Client: Which surface of the target does this nanobody cover? The target is a bacterial plasmid stabilization system protein.

Target sequence: MKYNVFFLSDAEEDLYEIFNYKAKNDSVIKADKLLNNIEEVCKSLSNLPNKGHIPPELECISILDYKEIHHLPYRIIYQIINNNVYIHCILDGRRDIQEILLHRLLR

Starting nanobody: EVQLVESGGGLVQPGGSLTLSCAASGFTFRVFRFAWYRQAPGKKRELVAYIFMFGNTDYMKSVKGRFTISRDNAKNSVYLQMNSLRAEDTAVYYCAAARKKGNPLYWGQGTLVTVSS

Co-folded model of the target and the binder:
């Protein structure tokens, strides 16, 4: 069974910020390659939606309905509802993202 | 200089098909969302189809199942495949680029689609 993968508005804004930072500090070509790689990782959830693990920041407060996969250094937070995968966050895992994650998912 | 250039409009019989193309330049195509709008004579411009950065789509009810919006990041191009065309689809079709849905930043000049016997 294949799941539909959707990027939510916040996740698309994360990608916009990632692209602009990478393009300014490296190159547009490398920024495009980075977004292609992130897309490929996210789209792989169509076949293997349960391959992620629960984010530790959420597990410790007993929020168990989100999962995480990686394209290092980025952490990709998603949720499975019915036959759909919703990508909520794509954040640089080298930063302390706990406040951002809780603000977006629990607002 | 930002440009959105539509092409592919024309005269077509009811039940027929057309493919509209929109070539974009002057901005970072990859991180924009795109839409097709249409405006029939004497009517307000209305959203027809919308495509998100990674290819998720949304359609107005009257075209769902008949029209398909797509994007090609390598060619900086947006397309609208229109099948099972009806007289009511007659309009000038506009390509639009946006950072957020419902808030277009850039517009093309439009391409006329006429569906008539």
């Amino acid at each position: 069974m294949k799941y539909n993968v959707f990027f939510l508005s916040d996740a698309e804004e994360d990608l916009y910020e990632i692209f602009n930072y990478k393009a300014k500090n490296d190159s547009v070509i490398k920024a495009d390659k980075l977004l292609n790689n992130i897309e490929e990782v996210c789209k792989s959830l169509s076949n293997l939606p349960n391959k992620g693990h629960i984010p530790p920041e959420l597990e410790c407060i007993s929020i168990l309905d989100y999962k995480e996969i990686h394209h290092l250094p980025y952490r990709i937070i998603y949720q499975i509802i019915n036959n759909n995968v919703y990508i909520h966050c794509i954040l640089d895992g080298r930063r302390d993202i706990q406040e951002i994650l809780l603000h977006r998912l629990l607002r | 200089e930002v440009q959105l250039v539509e092409s592919g409009g024309g005269l077509v019989q009811p039940g027929g098909s057309l493919t509209l193309s929109c070539a974009a330049s002057g901005f970072t195509f990859r991180v924009f969302r795109f839409a097709w709008y249409r405006q029939a004579p004497g009517k307000k411009r209305e959203l027809v189809a919308y495509i998100f950065m990674f290819g998720n789509t949304d359609y107005m009810k009257s075209v769902k199942g008949r029209f398909t919006i797509s994007r090609d990041n390598a060619k900086n191009s947006v397309y609208l495949q229109m099948n099972s065309l009806r007289a009511e689809d007659t309009a000038v079709y506009y390509c639009a680029a946006a950072r957020k849905k419902g808030n277009p930043l850039y517009w093309g000049q439009g391409t006329l689609v006429t569906v008539s016997s």

Consultant: It covers a mostly helical face, where the target's F7, L15, Y16, F19 and L35 lie among the acidic E12, E13, D32 and E39. Numbering is sequential along each chain, with no antibody scheme. Every structure and binding outcome here is computed rather than measured.

Client: Does R to Y at position 33 of the binder, with K to R at position 100, improve complementarity?

Consultant: No, predicted binding is about unchanged, so neither is kept. In CDR1, Y33 trades salt bridges to the target's E12 and E13 for a hydrogen bond to E12. Position 100, in CDR3, only grazes target E13 with either residue.

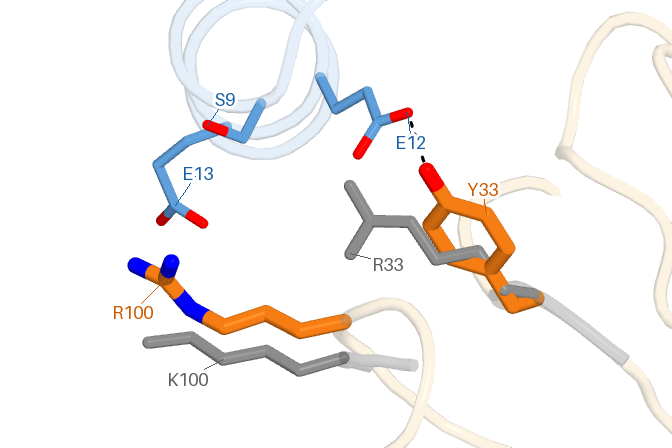
R to Y at position 33 and K to R at position 100, with old side chains gray, new ones orange, and target S9, E12 and E13 blue. Each close-up shows one of several predicted models, with close polar atoms joined by dashes; some don't hold up in repeat predictions, and the text doesn't count them.

Client: Does R to H at position 33 push affinity up or down?

Consultant: Up, by prediction, making this the best design so far. H33 replaces both salt bridges with a hydrogen bond to target E12, while the binder's R30 gains contact with target F19. Those contacts don't readily explain the gain.

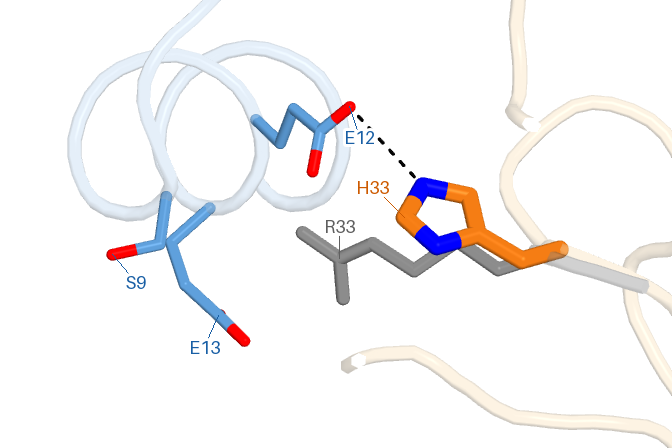
R to H at position 33, beside target S9, E12 and E13.

Client: With H33 carried forward, would R to D at position 30 hurt binding?

Consultant: Yes, it's predicted to hurt badly. R30, in CDR1, forms a salt bridge with the target's D32, hydrogen-bonds to N36 and lies against F19 and L35. The variant has no reliable placement, plausibly because aspartate is short and brings negative charge to an acidic patch.

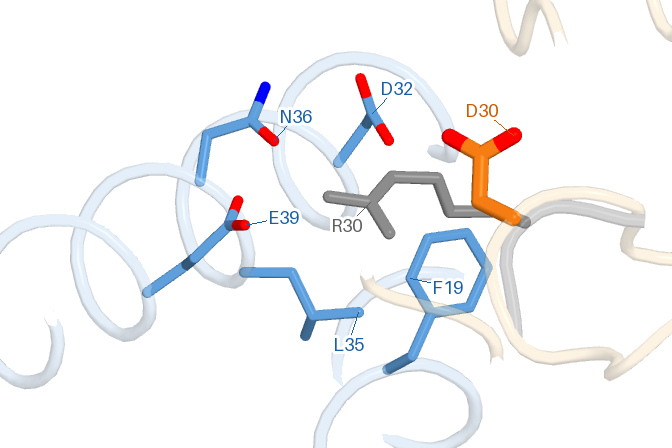
R to D at position 30, near target F19, D32, L35 and N36.

Client: Were the binder to carry F to V at position 54, how would it fare?

Consultant: Likely on par with the best design so far, so F54 stays. This CDR2 ring rests on the target's F7, L15 and E39. Valine loses L15 but adds a backbone hydrogen bond to target K43, which may compensate.

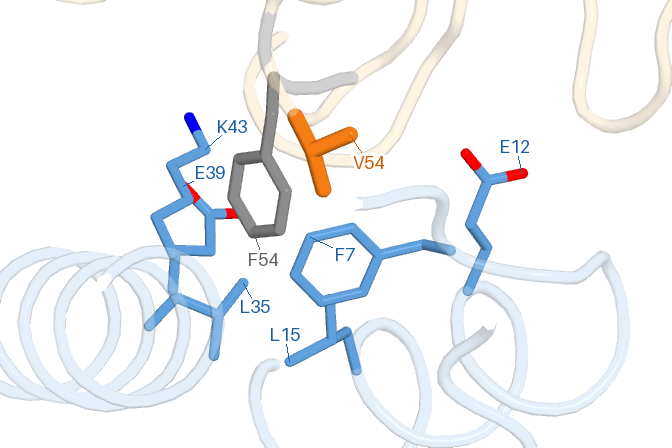
F to V at position 54, with target F7, L15, E39 and K43.

Client: Does F to Y at position 54 improve the fit?

Consultant: No, modelled binding is about the same, and F54 again stays. Tyrosine keeps the ring's contacts, hydrogen-bonds to target E39, and reaches target E12 through packing and a backbone hydrogen bond. The new bonds may only repay the cost of taking polar groups out of water.

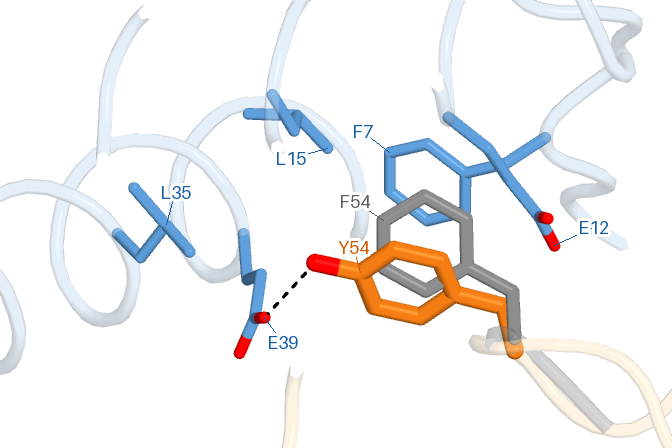
F to Y at position 54, the old binder laid onto the new pose, with target F7, E12, L15 and E39.

Client: Which way does F to I at position 32 move affinity?

Consultant: Neither direction, the prediction suggests, and it isn't kept. Neither residue makes lasting contact with the target from this CDR1 position, so there is probably little to lose.

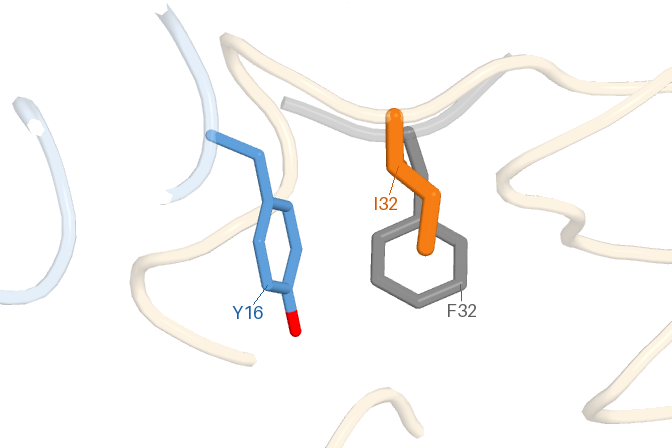
F to I at position 32, with target Y16.

Client: Would R to F at position 30 hurt how the binder sticks?

Consultant: Yes, a large loss is predicted, with no dependable bound arrangement. A ring could in principle cover the target's F19 and L35, but it cannot replace arginine's salt bridge to D32 or hydrogen bond to N36.

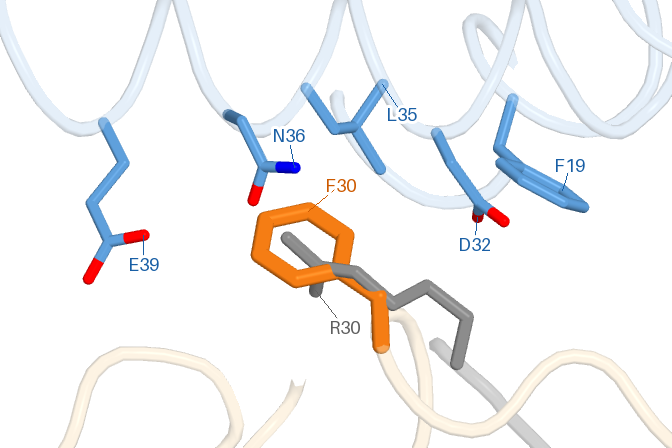
R to F at position 30, among target F19, D32, L35 and N36.

Client: How would a variant with M to D at position 53 fare?

Consultant: Likely far worse than the best design so far. M53, in CDR2, nestles against the target's E12 and L15, whereas the variant cannot be placed with confidence. A carboxylate probably suits neither the acidic neighbour nor the hydrophobic one.

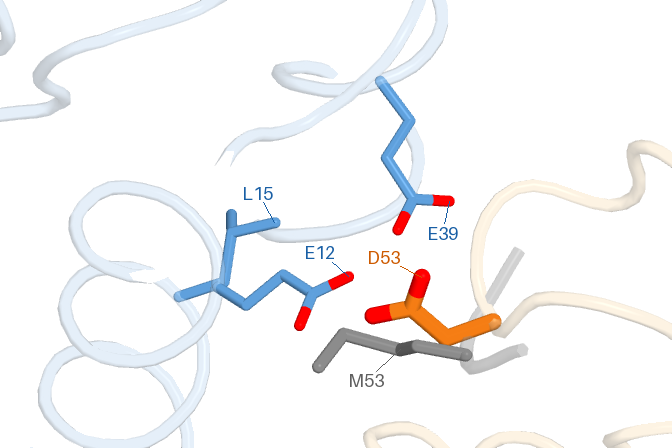
M to D at position 53, near target E12, L15 and E39.

Client: Does R to L at position 30 make the surfaces more complementary?

Consultant: No, predicted binding worsens sharply, and the pose becomes uncertain. Leucine mimics the greasy stem of arginine without its charged tip. That suggests contact with target F19 and L35 is insufficient without the polar links to D32 and N36.

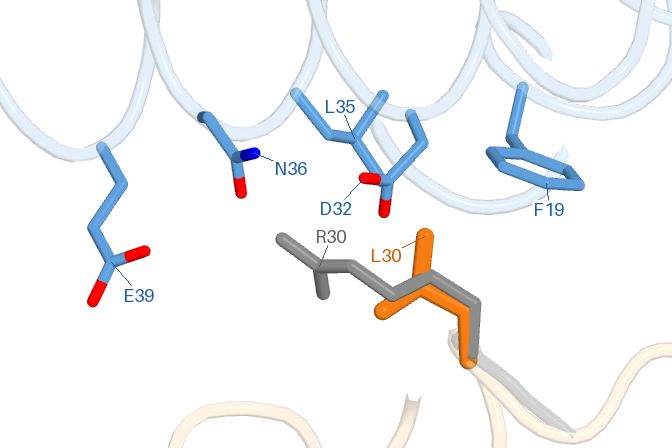
R to L at position 30, the variant laid onto the earlier pose, with target F19, D32, L35 and N36.

Client: Does F to D at position 54 raise or lower affinity?

Consultant: It's predicted to lower it greatly. Aspartate still touches the target's F7 and gains a backbone hydrogen bond to K43, but loses L15 and E39. Since the small valine is tolerated, negative charge near target E39 is a likelier cause than size.

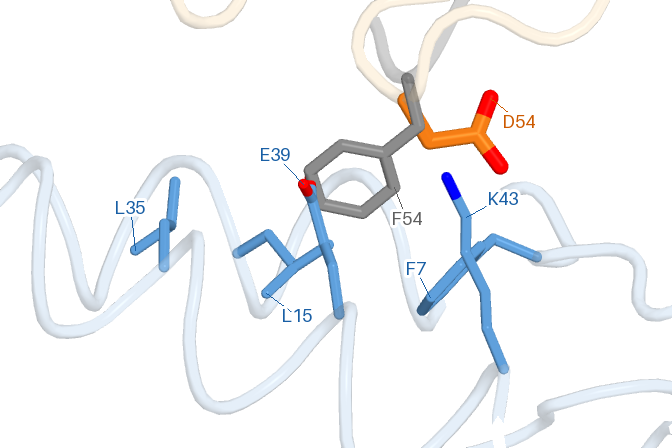
F to D at position 54, beside target F7, L15, E39 and K43.

Client: Would R to F at position 99 weaken the binder's hold?

Consultant: Yes, severely, by prediction. R99, in CDR3, pairs with the charge of target E13 and leans on target Y16. With phenylalanine no trustworthy pose emerges, so this variant can't separate the lost charge from the added rigid bulk.

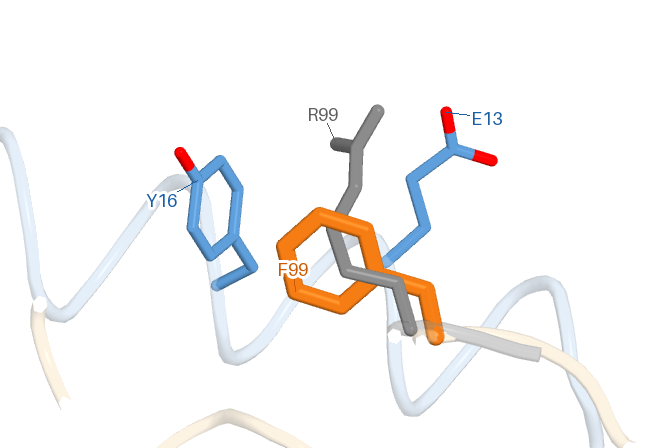
R to F at position 99, with target E13 and Y16.

Client: Suppose the binder carries R to Y at position 30 and R to Y at position 99. How does it compare?

Consultant: Likely far worse, with no settled placement. The arginines that pair with target D32 and E13 both give way to rings. That echoes the phenylalanine variants, though the loss can't be apportioned between these two mutations.

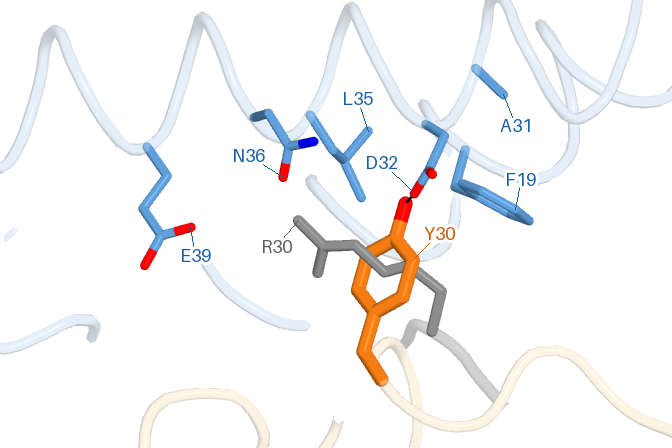
R to Y at position 30, near target F19, D32, L35 and N36.

Client: Does M to N at position 53 improve the interface?

Consultant: No, computed binding is much worse, and the binder's position is unresolved. Asparagine is neutral yet fares poorly like aspartate, so the shared problem may be losing methionine's long nonpolar reach toward target E12 and L15.

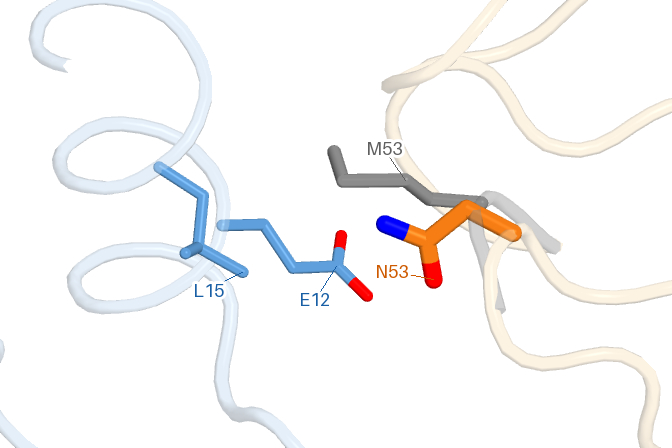
M to N at position 53, beside target E12 and L15.

Client: Do F to Y at position 54 and R to A at position 99 together send affinity up or down?

Consultant: Up, in the prediction, and both join H33 in the best design so far. Y54 again adds hydrogen bonds with target E12 and E39. A99 gives up the salt bridge to target E13 but still touches target Y16, which the binder's F32 now meets too. Tyrosine alone makes little difference, so alanine appears to help, at least alongside it. That salt bridge thus looks dispensable, and phenylalanine's trouble at 99 may be its shape.

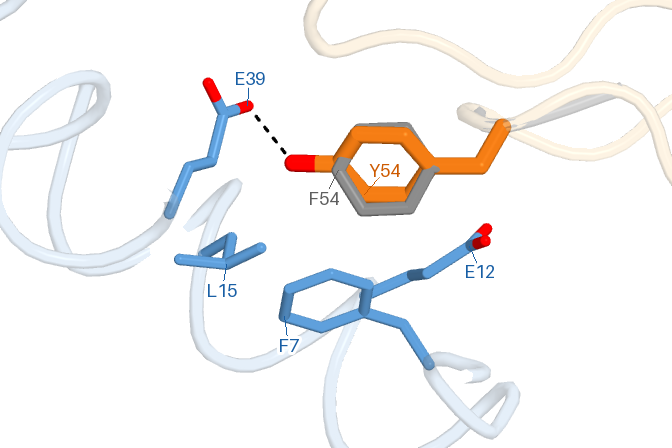
F to Y at position 54, the old binder overlaid on the new pose, with target F7, E12, L15 and E39.

Client: Would T to I at position 28 plus M to K at position 53 do harm?

Consultant: Yes, they're predicted to do a great deal. T28, in CDR1, rests on target F19, and M53 on target E12 and L15, but the variant has no convincing pose. A charge beside L15 is a reasonable suspect given the other results at 53, although neither mutation is isolated.

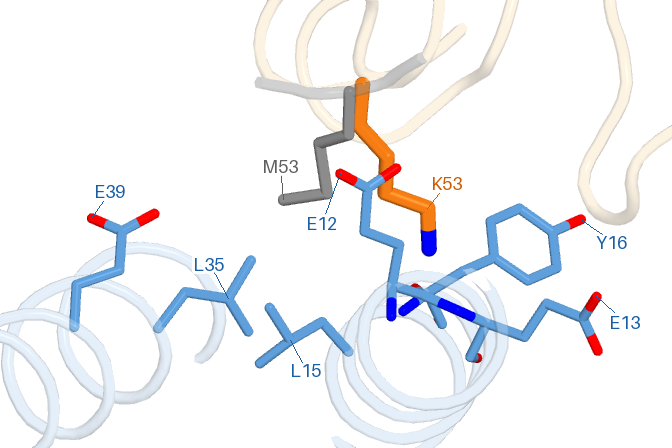
M to K at position 53, the variant overlaid on the earlier pose, with target E12, L15 and Y16.

Client: With Y to L at position 54, how would the binder do?

Consultant: Likely far worse than the best design so far. Y54 spans the target's F7, E12, L15 and E39, and its hydrogen bond to E39 is one leucine's side chain cannot make. No reliable pose remains to show what matters most.

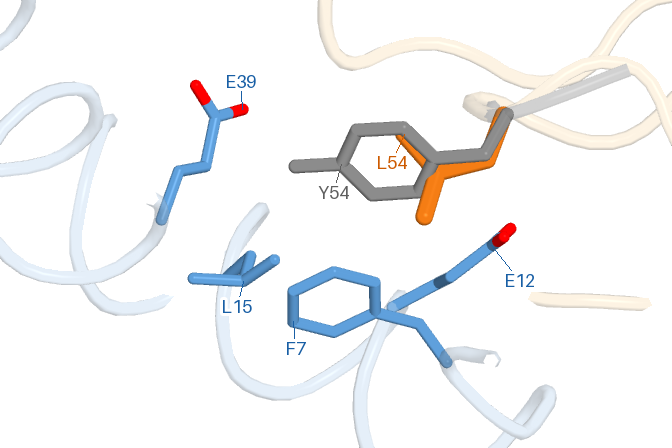
Y to L at position 54, the variant laid onto the earlier pose, with target F7, E12, L15 and E39.

Client: Does Y to M at position 54 give a better match?

Consultant: No, predicted binding falls steeply. Methionine still touches the target's F7, L15 and E39, but the hydrogen bonds to E12 and E39 go, as does the one from binder H33 to target E12. A backbone bond to target K43 appears. Since phenylalanine and valine do as well as tyrosine in the design with R99, the demands here may depend on side-chain shape and the rest of the binder.

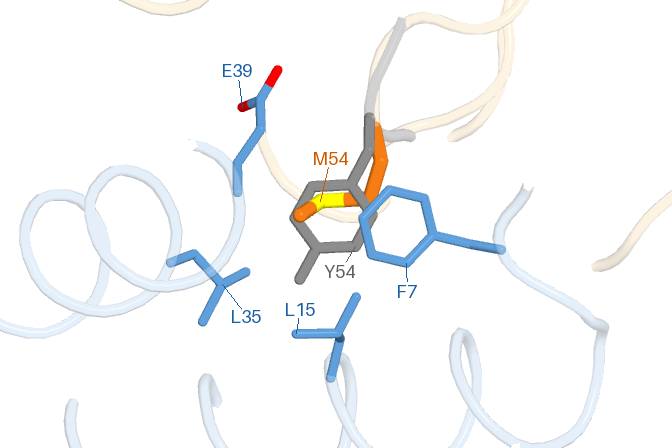
Y to M at position 54, the old binder laid onto the new pose, with target F7, L15, L35 and E39.

Client: Does H to R at position 33 shift affinity up or down?

Consultant: Up, as modelled, so R33 returns in the best design so far. Histidine only hydrogen-bonds to target E12, whereas arginine forms salt bridges with the target's E12 and E13 and hydrogen-bonds to the side chain and backbone of S9. This reverses the earlier preference. Perhaps, with binder R99 gone, R33 no longer competes for target E13, though position 54 also differs.

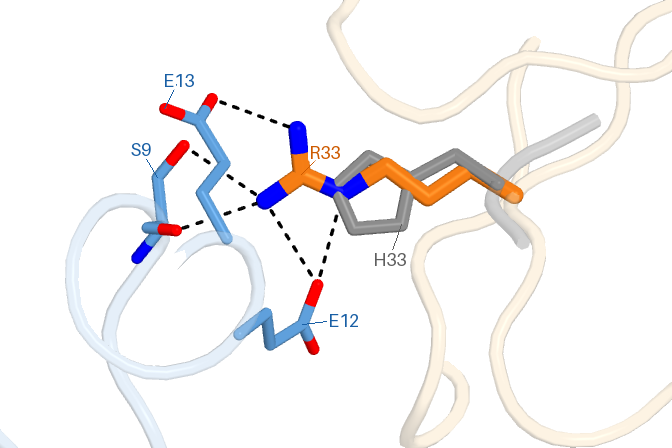
H to R at position 33, with target S9, E12 and E13.

Client: Would R to E at position 33, together with Y to M at position 54, hurt binding?

Consultant: Yes, it's expected to hurt greatly. E33 loses arginine's salt bridges and puts a negative charge close to target E12, while M54 lacks the hydrogen bond to target E39. Repulsion is plausible, but methionine is already unfavourable alongside H33, so both may contribute.

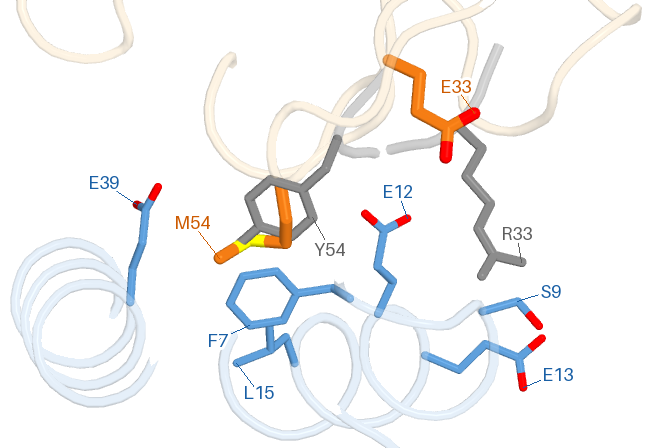
R to E at position 33 and Y to M at position 54, with target F7, S9, E12, E13, L15 and E39.

Client: Which design ranks highest overall?

Consultant: The one that differs from the start by F to Y at position 54 and R to A at position 99, with arginine back at 33. It is predicted to bind far better than the start, with a confidently modelled interface.

Its sequence: EVQLVESGGGLVQPGGSLTLSCAASGFTFRVFRFAWYRQAPGKKRELVAYIFMYGNTDYMKSVKGRFTISRDNAKNSVYLQMNSLRAEDTAVYYCAAAAKKGNPLYWGQGTLVTVSS

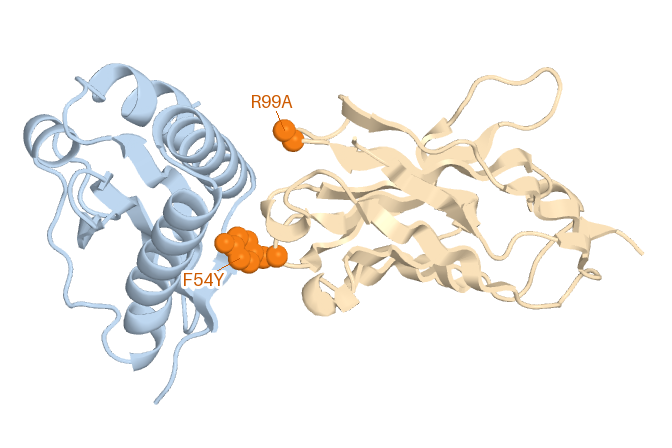
The whole final complex, with the target pale blue, the binder pale orange, and side chains that differ from the start as orange spheres.

Client: What does this target want from a binder?

Consultant: The predictions favor nonpolar contact with its hydrophobic residues and well-placed positive charge at its acidic ones, mostly from binder positions 30, 33, 53 and 54.

At 30 they favor arginine, which in the top design reaches the target's D32, L35, N36 and E39. At 53 they favor methionine against target L15 over short polar residues. At 54 they favor tyrosine, covering target F7 and L15 and bonding to E39, in combination with a small alanine at 99. With that pair in place, arginine at 33 is preferred for target S9, E12 and E13, while histidine does better alongside F54 and R99.

They argue against acidic side chains at 30, 53, 54 and probably 33, hydrophobic replacements for R30, leucine or methionine in place of Y54, and a bulky ring at 99. They also favor judging each salt bridge in context, since predicted binding can improve when one is given up.